A glutamine on a loop of RuvC, the bacterial enzyme that cuts Holliday junctions, offers a binder both its side-chain amide and its backbone. Nearby, helices present methionine, isoleucine and leucine alongside charged residues.

Target sequence: MKALGVDPGSVVTGYGVVEGAGQKLTHVTSGFLKVGNRPSFPERLGAIYQGLSKIIREYTPEVMAIESLFFSKNVKSAILLGHARGVAILAGVNAGLEVYEYSPLEIKQSVVGYGRADKGQVQEMIRILLSLRETPESNMADALAVAVCHLNTAGSIARIERKESGYRL

Starting minibinder, 72 residues: QFRLGPTETPRLLFRAAELVRQGLSADEALRALAAEHRDPEISEAMERQLRERLGGDDSERKLRDIARMMRQ

All structures and outcomes here come from computer prediction, with nothing measured at the bench. Substitutions are always in the binder, and each variant is compared with the template, the best design so far.

## Variant 1: E52Q

Glu52, on binder helix 3, hydrogen-bonds to the backbone of that target glutamine, Gln23, and lies against Gln23 and Lys24. E52Q leaves predicted stability essentially unchanged, and the template stays. Gln52 makes the same contacts, so the negative charge appears dispensable, even beside a lysine.

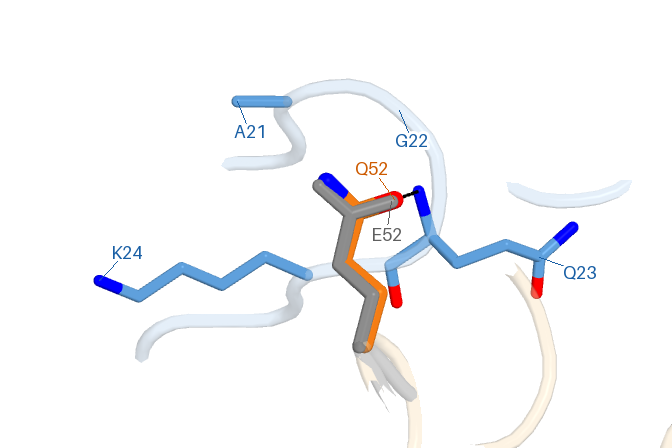
E52Q near target Gln23 and Lys24, with the old side chain gray, the new one orange and target residues blue. Here and below, any dashes link polar atoms that lie close in one sampled model; the text goes by what most predictions agree on, which may be fewer bonds.

## Variant 2: E52L

E52L replaces the same glutamate with a side chain that cannot hydrogen-bond. The prediction is again neutral, and Glu52 remains. Leu52 keeps only the packing against target Gln23, while binder Thr9 gains a hydrogen bond to that residue. Either the original bond matters little or the new one compensates.

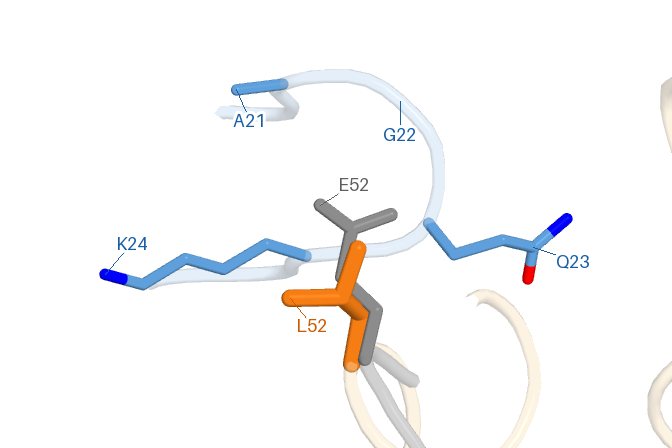
E52L beside target Gln23 and Lys24.

## Variant 3: R11E+R61K+D65G

Arg11, on helix 1, hydrogen-bonds to the backbone of target Gly113. On helix 4, Arg61 has no lasting contact, while Asp65 forms a salt bridge with target Arg127 and rests on Ile128. Together the substitutions are predicted to destabilize the complex. Glu11 loses the hydrogen bond, Lys61 stays out of contact, and Gly65 gives up the salt bridge. Either loss could be responsible, and glycine may also loosen the helix.

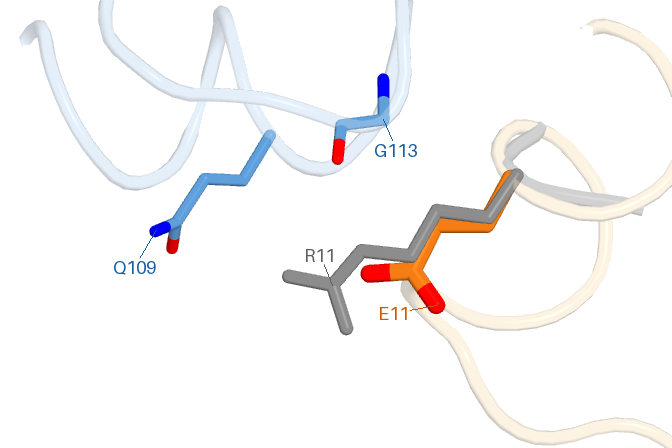
R11E with target Gln109 and Gly113.

## Variant 4: R3Y+L4A+R11F

In the binder's N-terminal loop, Arg3 hydrogen-bonds to the backbone of target Gly155 and Leu4 grazes Gln23; Arg11 bonds to Gly113 as before. This set is also predicted to destabilize the complex. Tyr3 and Ala4 make no persistent contact, and Phe11 only brushes Gly113. Losing two arginine-to-backbone bonds is a plausible cause, though the substitutions cannot be separated.

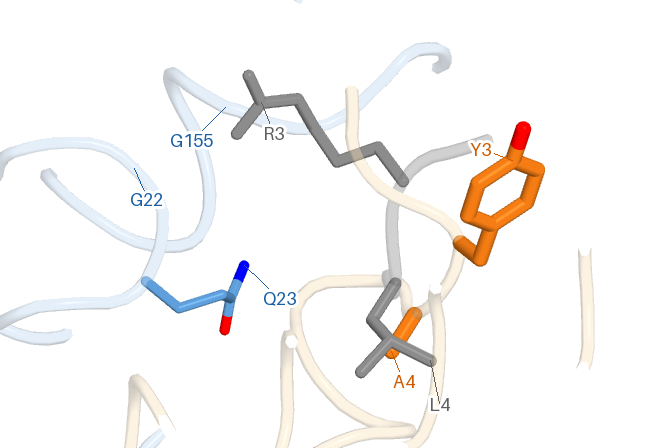
R3Y and L4A with target Gly22, Gln23 and Gly155.

## Variant 5: D58Q+D65E+R71A

All three sit on helix 4: Asp58 skims target Ser131, Asp65 pairs with Arg127, and Arg71 has no regular contact. The combination is predicted to stabilize the complex and becomes the template. Gln58 hydrogen-bonds to Ser131, Glu65 preserves the salt bridge, and Ala71 stays off the target. Binder Leu13 also gains packing on Met125, and Lys62 a bond to the Ile128 backbone. Glutamine's longer reach may help, but its share is not isolated.

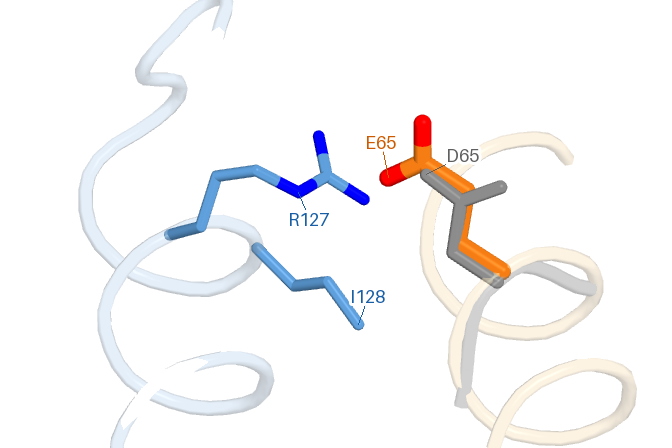
D65E beside target Arg127 and Ile128.

## Variant 6: K62E+I66V

Lys62, on helix 4, hydrogen-bonds to target Ser131 and the backbones of Ile128 and Leu129. One turn along, Ile66 packs against Met125 and Ile128. Strong destabilization is predicted, and the model cannot place the binder reliably. Backbone carbonyls near a helix end generally suit a positive donor such as lysine, so glutamate is probably a poor match. Valine may also cover less of the hydrophobic patch.

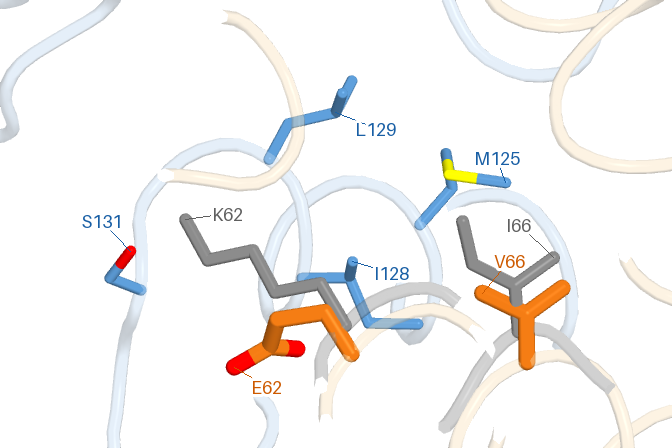
K62E and I66V with target Met125, Ile128, Leu129 and Ser131.

## Variant 7: L4Y+F14W+K62Y

The backbone of Leu4 hydrogen-bonds to target Ser156 in this template. Phe14, on helix 1, lies against Val112, Tyr114 and Met125, and Lys62 makes the bonds just described. The three substitutions are predicted to destabilize the complex severely. With no trustworthy binding geometry, the new contacts are unknown. Larger rings may crowd the interface, and tyrosine lacks lysine's charge.

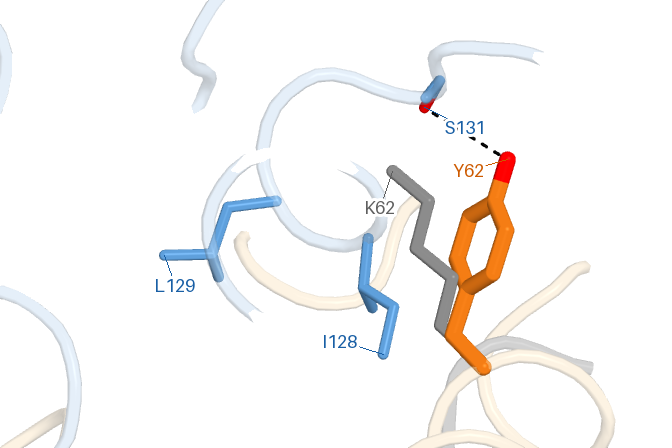
K62Y with target Ile128, Leu129 and Ser131.

## Variant 8: P10I+Q49H

Pro10, early in helix 1, sits against target Val111, Val112 and Gly113; Gln49, on helix 3, touches Gln23. The pair is predicted to destabilize the complex sharply. Ile10 keeps proline's contacts and adds Met125, and His49 still meets Gln23, but binder Thr7 moves from Gln109 to Gly113 and Leu13 leaves Met125. Helix 1 may be displaced, although the contacts do not explain so large a drop.

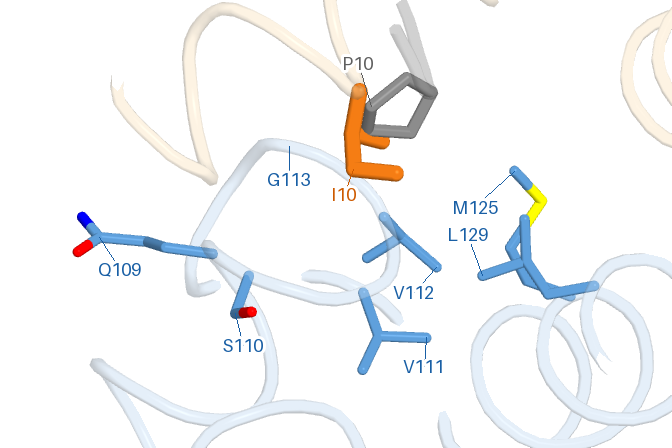
P10I with target Val111, Val112, Gly113 and Met125.

## Variant 9: R53N

Arg53, on helix 3, hydrogen-bonds to target Asn152 and to both the backbone and side chain of Gln23, while packing on Gln23, Leu25 and Leu129. R53N alone is predicted to destabilize the complex. Of those contacts, Asn53 retains only the backbone bond. It seems too short to cover the leucines and reach Asn152, and new contacts from the binder's N-terminal loop do not make up the difference.

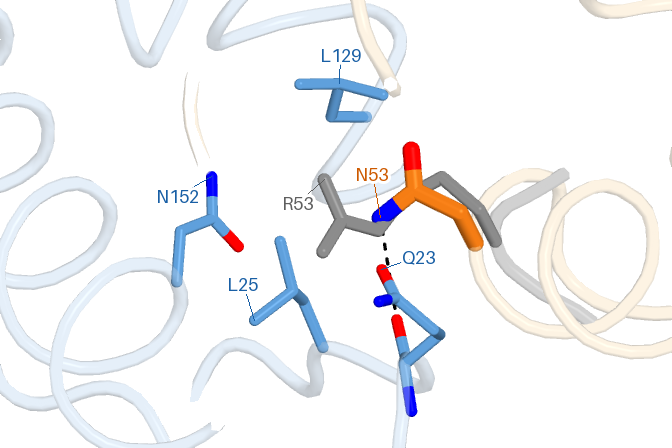
R53N among target Gln23, Leu25, Leu129 and Asn152.

## Variant 10: R11Q+E52D+M69A

Arg11 and Glu52 bond to the target backbone at Gly113 and Gln23, respectively. Met69, on helix 4, spreads across target Gln121, Glu124 and Met125. Shortening all three is predicted to destabilize the complex. Both backbone bonds disappear, and Ala69 touches only Glu124. Since E52L shed its bond without penalty, positions 11 and 69 are the likelier causes.

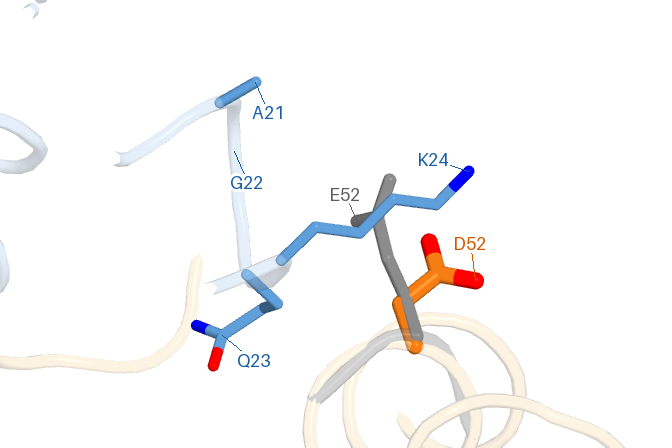
E52D near target Gln23 and Lys24.

## Variant 11: L4Q+E52Q+I66Y

Leu4 bonds through its backbone to target Ser156, Glu52 holds Gln23, and Ile66 covers Met125 and Ile128. The model predicts a large destabilization. Gln4 loses its bond, while Gln52, neutral on its own earlier, keeps its contacts. Tyr66 leaves Ile128 and bonds to the Val112 backbone, and binder Pro10 loses its packing on Val111, Val112 and Gly113. The bulky ring may be pushing helix 1 aside.

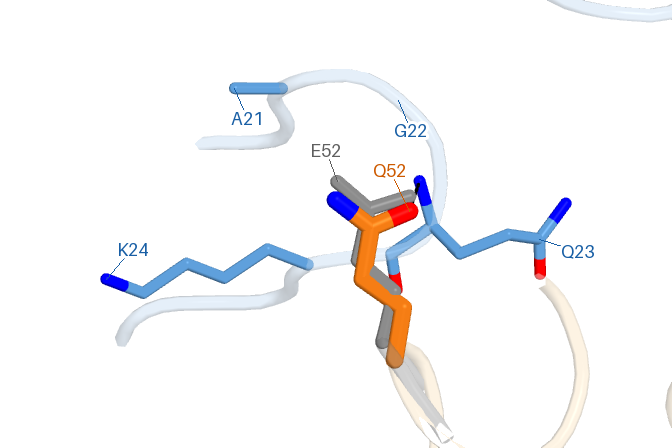
E52Q beside target Gln23 and Lys24.

## Variant 12: F14L

Phe14 rests on target Val112, Tyr114 and Met125. Its replacement by leucine is predicted to stabilize the complex, giving a new template. Leu14 touches Gly113 and Tyr114, while binder Pro10 loses Val111 and Val112, and Leu13 loses Met125. These thinner contacts do not explain the gain; perhaps the smaller side chain fits the target loop with less strain.

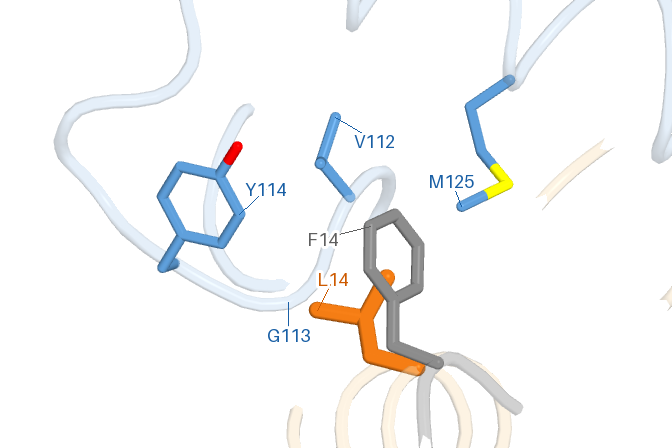
F14L with target Val112, Gly113, Tyr114 and Met125.

## Variant 13: T9M+S59A

Thr9, on helix 1, only just reaches target Gln23, and Ser59, on helix 4, has no consistent contact. This pair is predicted to stabilize the complex and is carried forward. Met9 packs against Gln23, which gains a hydrogen bond from binder Gln49 and loses its packing with Arg53. Binder Pro6 also picks up Thr153. Methionine's reach may improve the fit, while Ala59, still out of contact, could favor the helix.

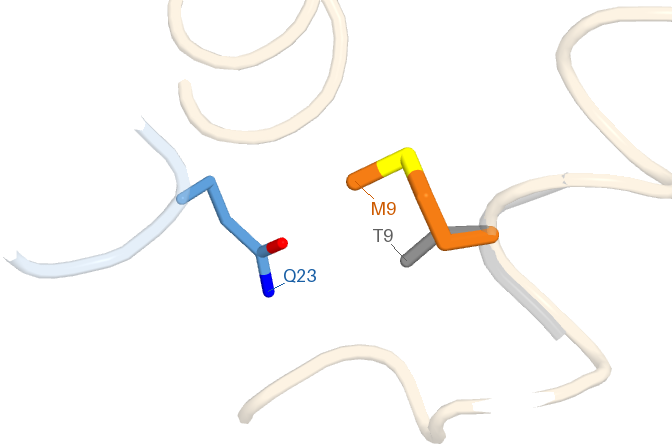
T9M beside target Gln23.

## Variant 14: F2W+E65D

Phe2, in the N-terminal loop, has no settled contact; Glu65 pairs with target Arg127 and touches Ile128. Predicted stability holds level, so the template is retained. Trp2 stays off the target and Asp65 keeps both interactions. Either acid seems adequate, suggesting that the gain in variant 5 owed more to its other substitutions.

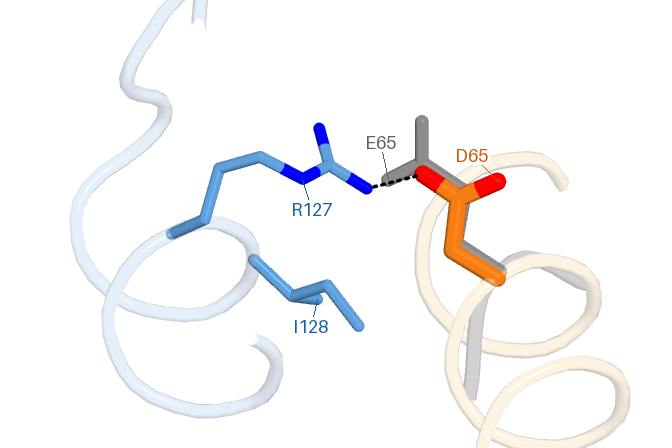
E65D with target Arg127 and Ile128.

## Variant 15: F2L+R3K+L13F

Phe2 is clear of the target, Arg3 now lies against target Arg159, and Leu13, on helix 1, grazes Leu129. These substitutions are predicted to destabilize the complex greatly. Leu2 makes no stable contact, and Lys3 leaves Arg159, merely brushing Gly155. Phe13 packs on Leu129, which binder Arg53 no longer covers. The ring may displace Arg53, though the change at position 3 could also contribute.

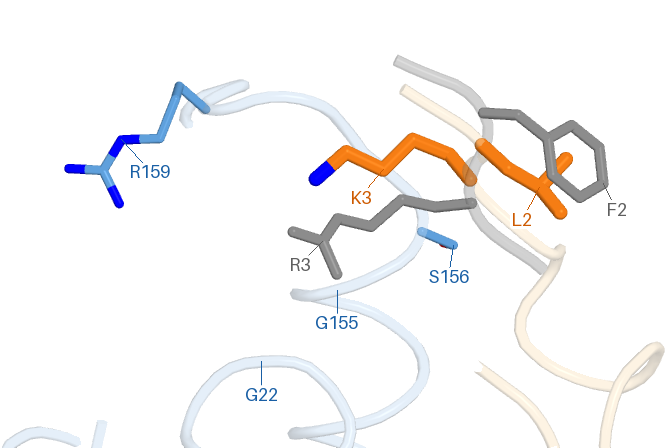
R3K and F2L with target Gly22, Gly155, Ser156 and Arg159.

## The resulting design

The best design is variant 13, carrying T9M+F14L+D58Q+S59A+D65E+R71A. Its interface is modelled with confidence, and its complex is predicted to be far more stable than the starting one.

Final sequence: QFRLGPTEMPRLLLRAAELVRQGLSADEALRALAAEHRDPEISEAMERQLRERLGGDQAERKLREIARMMAQ

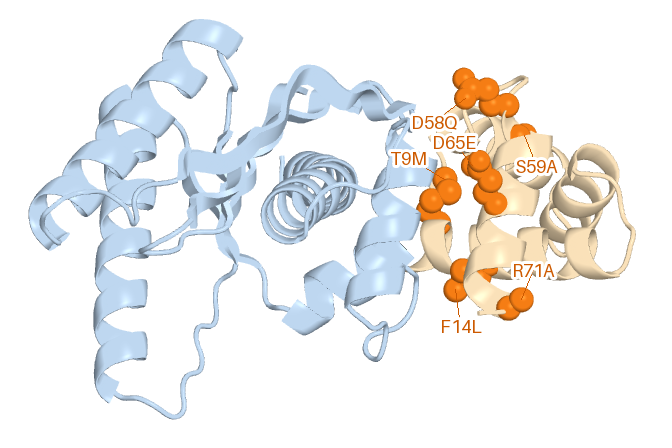
The final complex, with the target pale blue, the binder pale orange and side chains that differ from the start as orange spheres.

## What this target wants

The predictions favor a long arginine at binder position 53, linking target Gln23 and Asn152 across Leu25 and Leu129. They also favor leucine over phenylalanine at 14, beside Tyr114. Both preferences rest on single substitutions, as does the tolerance of position 52 for glutamine or leucine.

Evidence from combined substitutions is less certain. On helix 4 it favors Gln58 and Lys62 as hydrogen-bonding partners near target Ser131, either acid at 65 facing Arg127, and hydrophobic Ile66 and Met69 over Met125. Toward the N-terminus it favors Met9 against Gln23, Pro10 and Arg11 by Gly113, and keeping Arg3.

Shortening Arg53 is best avoided, as are losing the charge at 62 or 65 and placing bulky aromatics at 13, 14 or 66. Extra contacts alone do not guarantee a better prediction against this surface.